# Fitting an antibody Fv to an acidic site on a clostridial VOC family protein

This site on a VOC family protein from Clostridia is rich in aspartate and glutamate, mostly on loops. Carboxylates are costly to take out of water, so a binder that covers them must compensate for the lost solvation. All structures and binding outcomes here were computed, and none came from an assay.

Target sequence: MKMTGLDHITVNVKDLDRSKAFYGDVLGLKEAGSVQMGDHTLTYYELPQGVRLELIDYEAKEEPKDIKETDTGTYRHFCLVAAQLDEVYSTCRNKGVSIRKTPSYVDQLGCRTMLITDPNGVEIEIIQR

Starting Fv: VH: QVQLQESGPGLVKPSETLSLTCTVSGFPVGEFGLHWVRQAPGKGLEWLGVIYQGGRTYYNTPFTSRLTISVDTSKNQFSLKLSSVTAADTAVYYCARSNNGAFDHWGQGTLVTVSS VL: EIVLTQSPDFQSVTPKEKVTITCRASQSVRTKLHWYQQKPDQSPKLLIKHASTLESGIPSRFSGSGSGTDFTLTINSLEAEDAATYYCQQSYSGLFTFGQGTKLEIK

Folding the sequences together gives this model.
């Protein structure tokens, strides 16, 4: 059995327009179409290497659970690589993005990292190698 | 072809439970919201509630203590139970499906009369 | 609860005239607002979905507009068959609601 790639990662959204503004306008990802699915809509954004970010907008939504950092069985975060982490930080700060950890070098990982939160409460790690 | 059809008793006594079934065809039951909507004689449309895949339900606030919506996927059916009925519950009952929030298909409606 | 208020409640209209019906939401529903036509003793029929998208098979004399809290259904050249009651419905909330209805009659 051989997996040949990662096709997409998925985020359920509270408000599709806010998520589009965040991923499209703030993070600069390119929108790659949408699909209507009856009780939900799929919206895609391009990530590098042919991977896609999939936003799911359900017609009925639950309130988000209060998920603690150490809770098991949850989606902890995904990670993006930036060419210039300080530029990402400056943009996020200027646009009022929730920043959980500011850029810092992590010796054990050998790179600089930062941590932000999207409009849905999903954490995104951003690194610079 | 998408179809929905209500069935059940047309007469229910006060204080008893109103029970209706909607039989669906032409689409996978779990892919759409499945709703009950009613209309009292001469009145407007009133949304009662919905069931989604996995058994998630949402009920209109006045009905939260009396209403149960359930689905039987093996029979392509979903049902309504409304307990402790009064004459105010006399209405035409519709089942309908939602497609991205819009009710694009409806049953023909069934009149339920609550009378002693 | 999101309350939808339609205007007018009732309108008597002449064939071939333009008819406008409004729906106001108590809070923003973005574009998640839909319009239905119901003739006597019939099930409602979807006309307009998502504020402005015409449902397949619906005559082009019907159109919808608006976003947020203020929405309009327009019948551009009324025909006799358009005598019916019209409802707006929102799906922004997980608790759907309908407007109270607007009845159109032919003079």
């Amino acid at each position: 059995m051989k997996m040949t790639g990662l096709d997409h990662i998925t985020v359920n959204v509270k408000d599709l327009d806010r998520s589009k503004a965040f991923y499209g306008d703030v993070l600069g990802l390119k929108e790659a179409g949408s699909v209507q699915m009856g009780d939900h809509t799929l919206t895609y954004y391009e990530l590098p290497q042919g991977v896609r970010l999939e936003l799911i907008d359900y017609e009925a939504k639950e309130e988000p659970k209060d998920i603690k950092e150490t809770d098991t069985g949850t989606y902890r975060h995904f990670c993006l690589v930036a060419a210039q982490l300080d530029e990402v930080y400056s943009t996020c700060r200027n646009k009022g993005v929730s920043i959980r950890k500011t850029p810092s070098y992590v010796d054990q990982l050998g790179c600089r990292t930062m941590l932000i939160t999207d409009p849905n409460g999903v954490e995104i790690e951003i690194i610079q190698r | 072809q998408v179809q929905l059809q209500e069935s059940g008793p047309g007469l229910v006594k006060p204080s008893e439970t109103l029970s209706l079934t909607c039989t669906v065809s032409g689409f996978p039951v779990g892919e759409f919201g499945l709703h009950w909507v009613r209309q009292a004689p001469g009145k407007g449309l009133e949304w009662l509630g919905v069931i989604y895949q996995g058994g998630r339900t949402y009920y209109n606030t006045p009905f939260t203590s009396r209403l149960t919506i359930s689905v039987d996927t093996s029979k392509n059916q979903f049902s309504l139970k409304l307990s402790s009925v009064t004459a105010a519950d006399t209405a035409v009952y519709y089942c309908a499906r939602s497609n991205n929030g819009a009710f694009d298909h409806w049953g023909q409606g069934t009149l339920v009369t609550v009378s002693s | 609860e999101i309350v939808l208020t339609q205007s007018p409640d009732f309108q008597s209209v002449t064939p071939k005239e333009k008819v406008t019906i409004t729906c106001r939401a108590s809070q923003s529903v973005r574009t998640k607002l839909h319009w239905y036509q119901q003739k006597p003793d019939q099930s409602p029929k979807l006309l307009i979905k998502h504020a402005s998208t015409l449902e397949s098979g619906i005559p082009s004399r019907f159109s919808g507009s608006g976003s947020g809290t203020d929405f309009t259904l327009t019948i551009n050249s009324l025909e006799a068959e358009d005598a019916a009651t019209y409802y707006c419905q929102q799906s922004y909330s997980g608790l759907f609601t309908f407007g109270q209805g607007t009845k159109l009659e032919i003079k």

H: and L: mark the binder's heavy and light chains, each numbered sequentially, and target residues carry no prefix. Each candidate was compared with the reference, the best design up to that point.

## G to R at position H:33 and S to H at position H:98

The bottom line on this pair of replacements was far poorer predicted binding. H:G33 had grazed D39 and E59, and H:S98 had hydrogen-bonded to E59. The candidate gave no reliable pose. Larger side chains may have crowded E59, but neither could be blamed individually.

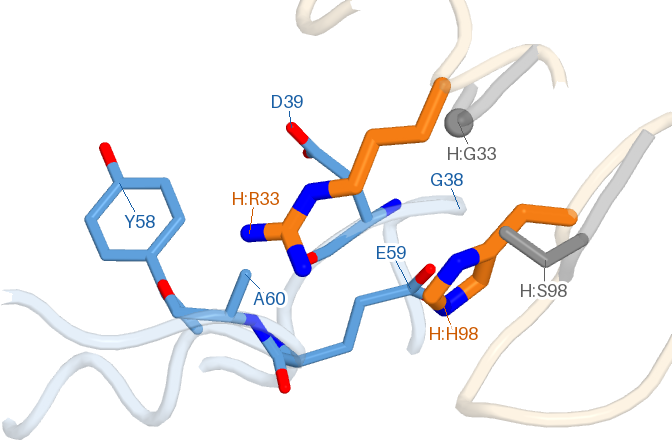
G to R at H:33 and S to H at H:98, overlaid on the earlier pose near D39 and E59, with old side chains gray, new ones orange and target residues blue. These views use one predicted model apiece and draw its polar contacts as dashes; some don't hold up in repeat predictions, and the text doesn't count them.

## F to W at position H:32 and R to S at position L:30

In our computational screen, these replacements together left predicted binding about unchanged. Tryptophan rested on G38 as phenylalanine had, while L:30 traded salt bridges with D15 and D17 for a hydrogen bond to D15. L:T31 gained a hydrogen bond to D17, and H:N100 lost its backbone bond with G38. The starting design remained the reference.

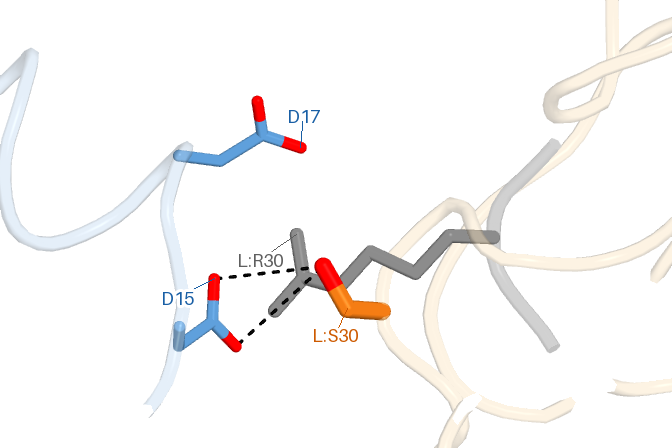
R to S at L:30, beside D15 and D17.

## R to S at position L:30 alone

With only this serine introduced, the binder's modelled hold tightened, and the candidate became the reference. A hydrogen bond to D17 replaced the salt bridges with D15 and D17, a trade that does not itself explain the gain. Comparison with the previous candidate suggested that tryptophan at H:32 had cancelled the benefit.

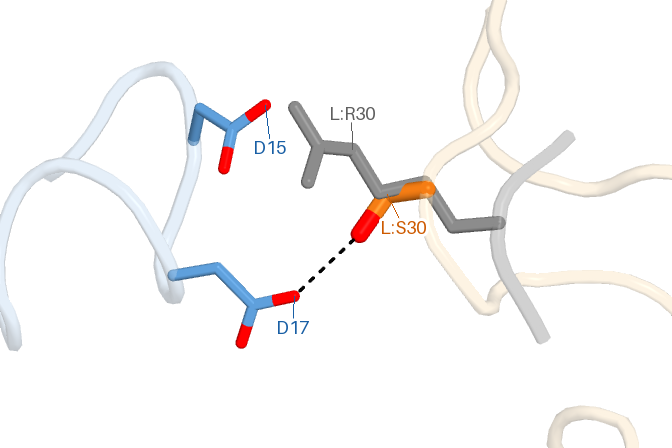
R to S at L:30, with D15 and D17.

## N to M at position H:99

According to the model, methionine here likely diminished binding. The CDR-H3 asparagine had only brushed G38 and E59, whereas methionine packed against Q36. That added contact left the decline unexplained.

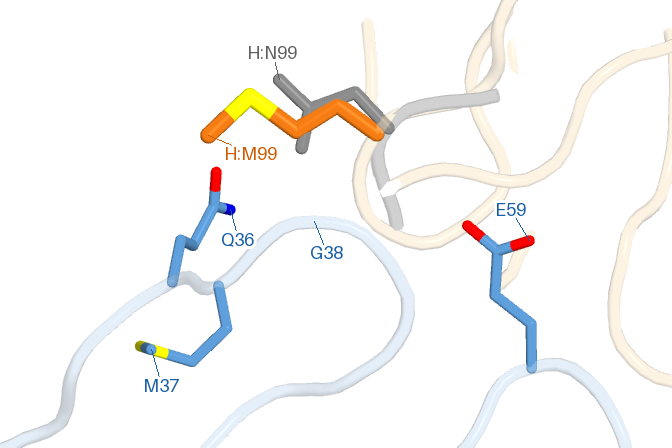
N to M at H:99, near Q36, G38 and E59.

## F to S at position H:32

Swapped into the reference, this serine severely impaired predicted binding. The CDR-H1 phenylalanine had lain against G38, which serine scarcely reached. Glycine leaves its backbone exposed, and a phenyl ring probably covered it well, with serine too small and tryptophan apparently a poorer fit.

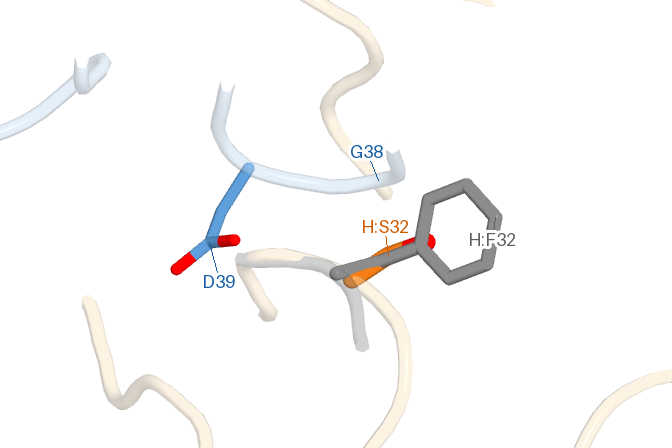
F to S at H:32, beside G38 and D39.

## Y to R at position H:52

For this arginine, the bottom line was much poorer computed binding. The CDR-H2 tyrosine had packed against D39, E59 and A60 and hydrogen-bonded to E59. No dependable pose emerged for arginine, suggesting that complementary charge could not stand in for those contacts.

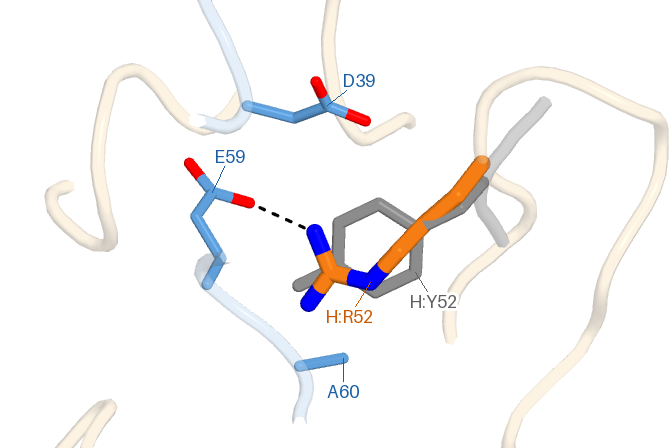
Y to R at H:52, with D39, E59 and A60.

## R to G at position H:56 and Y to D at position H:58

Our screen predicted that these CDR-H2 replacements would greatly weaken binding. H:R56 had lightly touched D39, A60 and E62, while H:Y58 had rested on A60 and hydrogen-bonded to E62. The candidate could not be placed with confidence. Losing the ring or making the loop more negative could each have contributed.

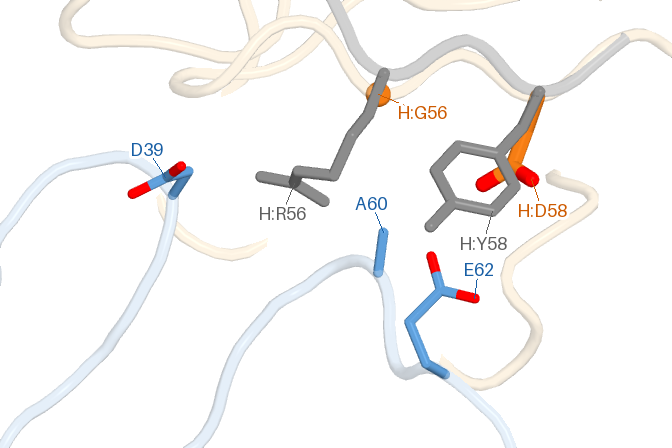
R to G at H:56 and Y to D at H:58, overlaid on the earlier pose near D39, A60 and E62.

## G to F at position H:101

Provided this phenylalanine was present, the binder's predicted hold tightened, and the replacement was carried forward. The CDR-H3 glycine had offered only a backbone hydrogen bond to E59. Phenylalanine kept it and packed against D57, Y58 and E59, probably filling unused space. Packing also appeared between H:N100 and Q36, and between L:F96 and E59.

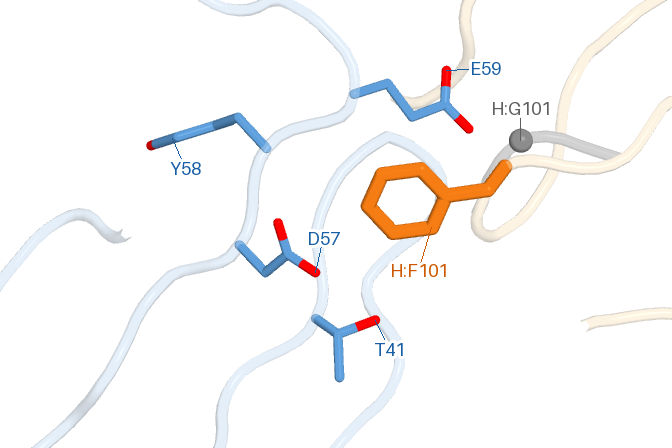
G to F at H:101, with D57, Y58 and E59.

## Y to K at position L:92

From what the model said, lysine here likely diminished binding sharply. The CDR-L3 tyrosine had both packed against D15 and hydrogen-bonded to it. Lysine still packed there and formed a salt bridge, so tyrosine's shape and neutral hydrogen bond may have mattered more than charge.

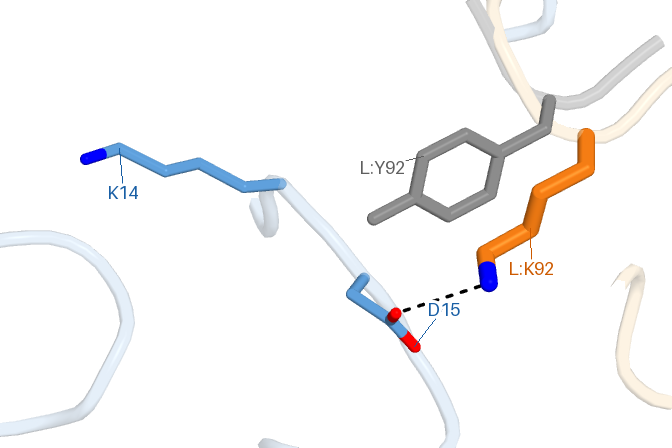
Y to K at L:92, beside K14 and D15.

## Y to F at position H:52

Placed in the reference, this phenylalanine greatly impaired modelled binding. It removed only the hydroxyl of the tyrosine that had bonded to E59, yet no trustworthy pose remained. That hydrogen bond therefore looked important.

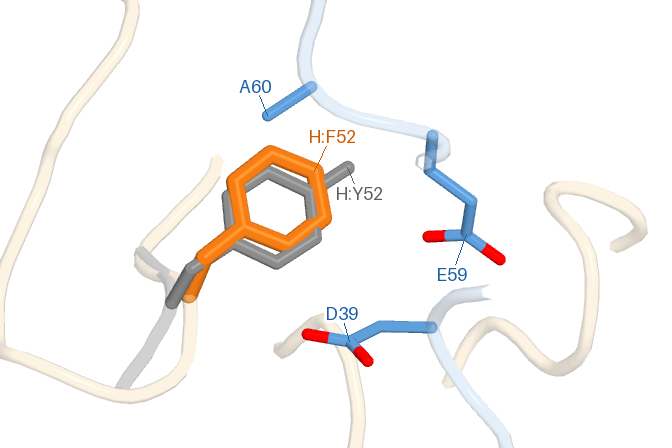
Y to F at H:52, overlaid on the earlier pose near D39, E59 and A60.

## G to N at position L:94 and F to R at position L:96

The verdict on these CDR-L3 replacements was improved predicted binding, and both entered the reference. Where glycine had skimmed E59 and K61, L:N94 packed against A60 and hydrogen-bonded to the K61 backbone. L:96 exchanged packing against E59 for a hydrogen bond to its backbone. Gripping this loop's main chain plausibly helped, though neither replacement was tested alone.

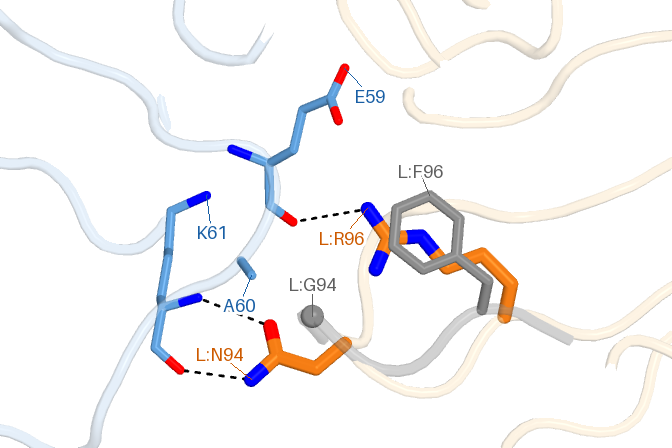
G to N at L:94 and F to R at L:96, along E59, A60 and K61.

## F to R at position H:101

In the screen, this arginine was predicted to weaken binding substantially. It kept the contacts with E59 and added a salt bridge with D57 and hydrogen bonds to the Y58 and E59 backbones, while H:N100 gained a bond to Q36. However, packing against D57 and Y58 vanished, and the new charge sat near K61, also positive. The light chain lost the L:K32 salt bridge with D57 and the hydrogen bonds from L:T31 to D17 and L:Y92 to D15. These costs apparently outweighed the gains.

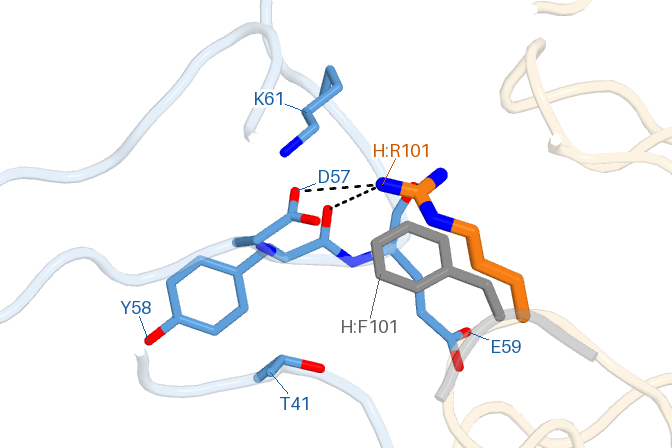
F to R at H:101, among D57, Y58, E59 and K61.

## E to N at position H:31

With this asparagine present, the computed hold stayed about the same, and the reference was kept. Both residues made a backbone-to-backbone hydrogen bond with D39, which presumably depended little on the side chain.

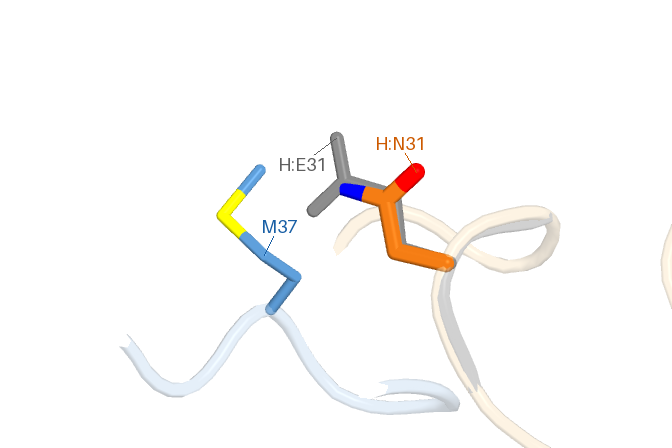
E to N at H:31, near M37.

## G to H at position H:30

By the model's account, histidine here likely had little effect on binding, and it was not retained. Like glycine, it made only glancing contact with D39 from the edge of the interface.

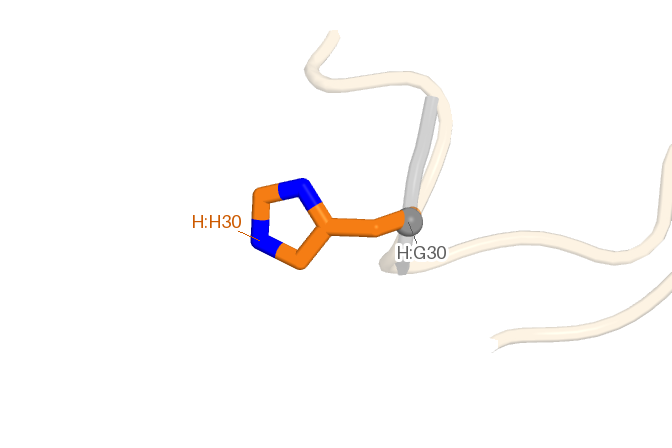
G to H at H:30, with no target residue close enough to draw.

## Y to R at position H:52 in the updated reference

Swapped into a reference now carrying H:F101, L:N94 and L:R96, arginine impaired predicted binding. It formed a salt bridge with D39, H:R56 gained another with E62, and H:N100 hydrogen-bonded to Q36. These seemingly failed to repay the loss of tyrosine's packing and its bond to E59.

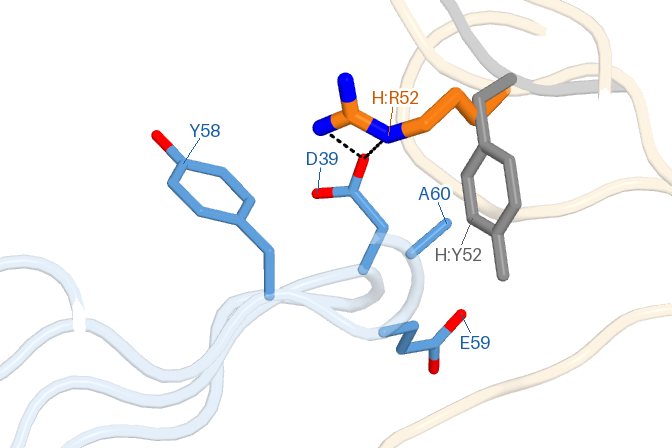
Y to R at H:52, near D39, Y58, E59 and A60.

## Y to F at position H:52 and R to L at position L:96

The bottom line on this combination was far poorer modelled binding. Phenylalanine preserved the packing against D39, E59 and A60 but lacked the hydrogen bond to E59. Leucine lost the bond to the E59 backbone and found no lasting contact, although L:N94 gained packing against K61. Depriving E59 of polar partners was the likely cause, with each replacement's share unresolved.

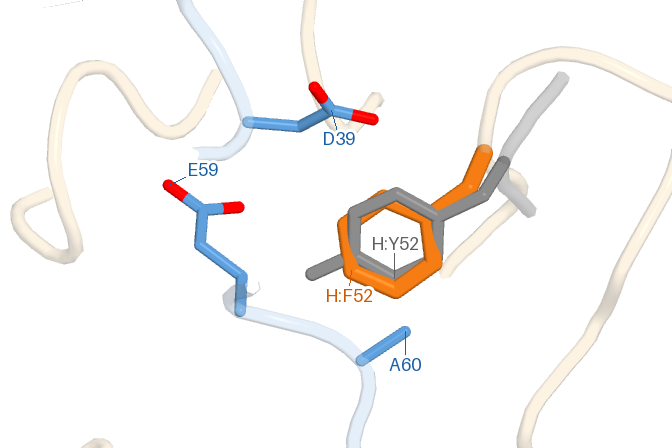
Y to F at H:52, beside D39, E59 and A60.

## Y to N at position H:52

Our screen predicted weaker binding with this asparagine. It hardly reached A60 and lost tyrosine's contacts with D39 and E59, though the H:Q53 backbone gained a hydrogen bond to D39. A short polar side chain apparently could not do the work of a hydroxyl held out on a ring.

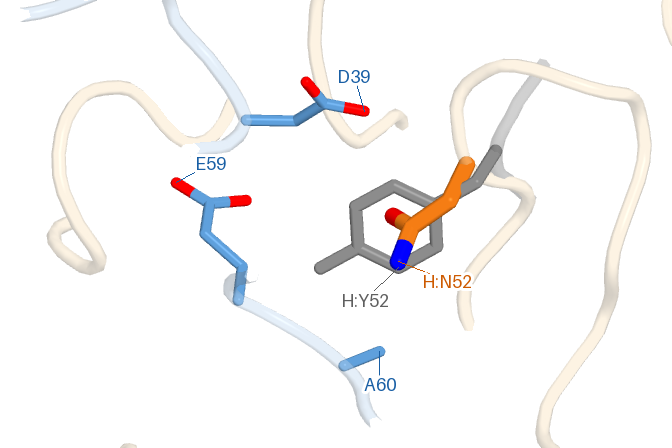
Y to N at H:52, with D39, E59 and A60.

## The resulting design and what the predictions favored

Best design overall: VH: QVQLQESGPGLVKPSETLSLTCTVSGFPVGEFGLHWVRQAPGKGLEWLGVIYQGGRTYYNTPFTSRLTISVDTSKNQFSLKLSSVTAADTAVYYCARSNNFAFDHWGQGTLVTVSS VL: EIVLTQSPDFQSVTPKEKVTITCRASQSVSTKLHWYQQKPDQSPKLLIKHASTLESGIPSRFSGSGSGTDFTLTINSLEAEDAATYYCQQSYSNLRTFGQGTKLEIK

It carried R to S at L:30, G to F at H:101, G to N at L:94 and F to R at L:96. Its predicted binding was far better than the starting design's, and its interface was modelled with confidence.

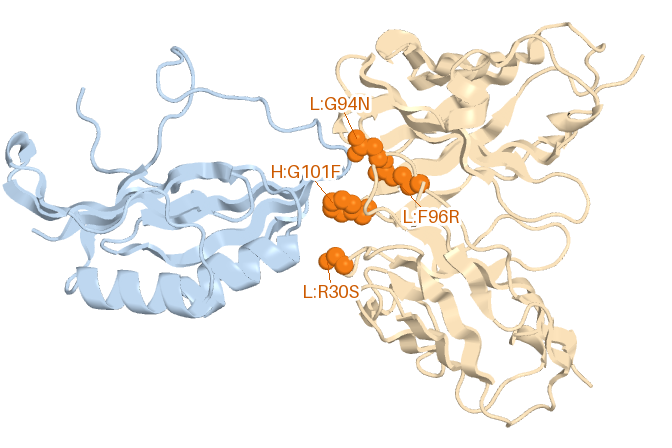
The final complex, with the target pale blue, the binder pale orange and side chains that differ from the start as orange spheres.

The predictions favored a binder built around E59 and its neighbours. H:52 needed tyrosine, apparently for both ring and hydroxyl, and H:101 did best with phenylalanine across D57, Y58 and E59. H:S98 bonded to E59, H:Y58 engaged A60 and E62, and the L:N94 and L:R96 pair held the loop's backbone. On one flank, H:F32 covered G38 while H:N100 contacted Q36, G38 and T41. On the light-chain side, neutral hydroxyl-bearing residues at L:30, L:31 and L:92 met D17 and D15, and L:K32 paired with D57. H:30 and H:31 tolerated the replacements tried.

The predictions argued against adding positive charge merely because the site is acidic, since new salt bridges at H:52, H:101 and L:92 never made up for the aromatic residues they displaced. They also disfavored enlarging H:33 and H:98 together, shrinking H:32 to serine, placing methionine at H:99, combining glycine at H:56 with aspartate at H:58, and removing hydrogen bonds to E59.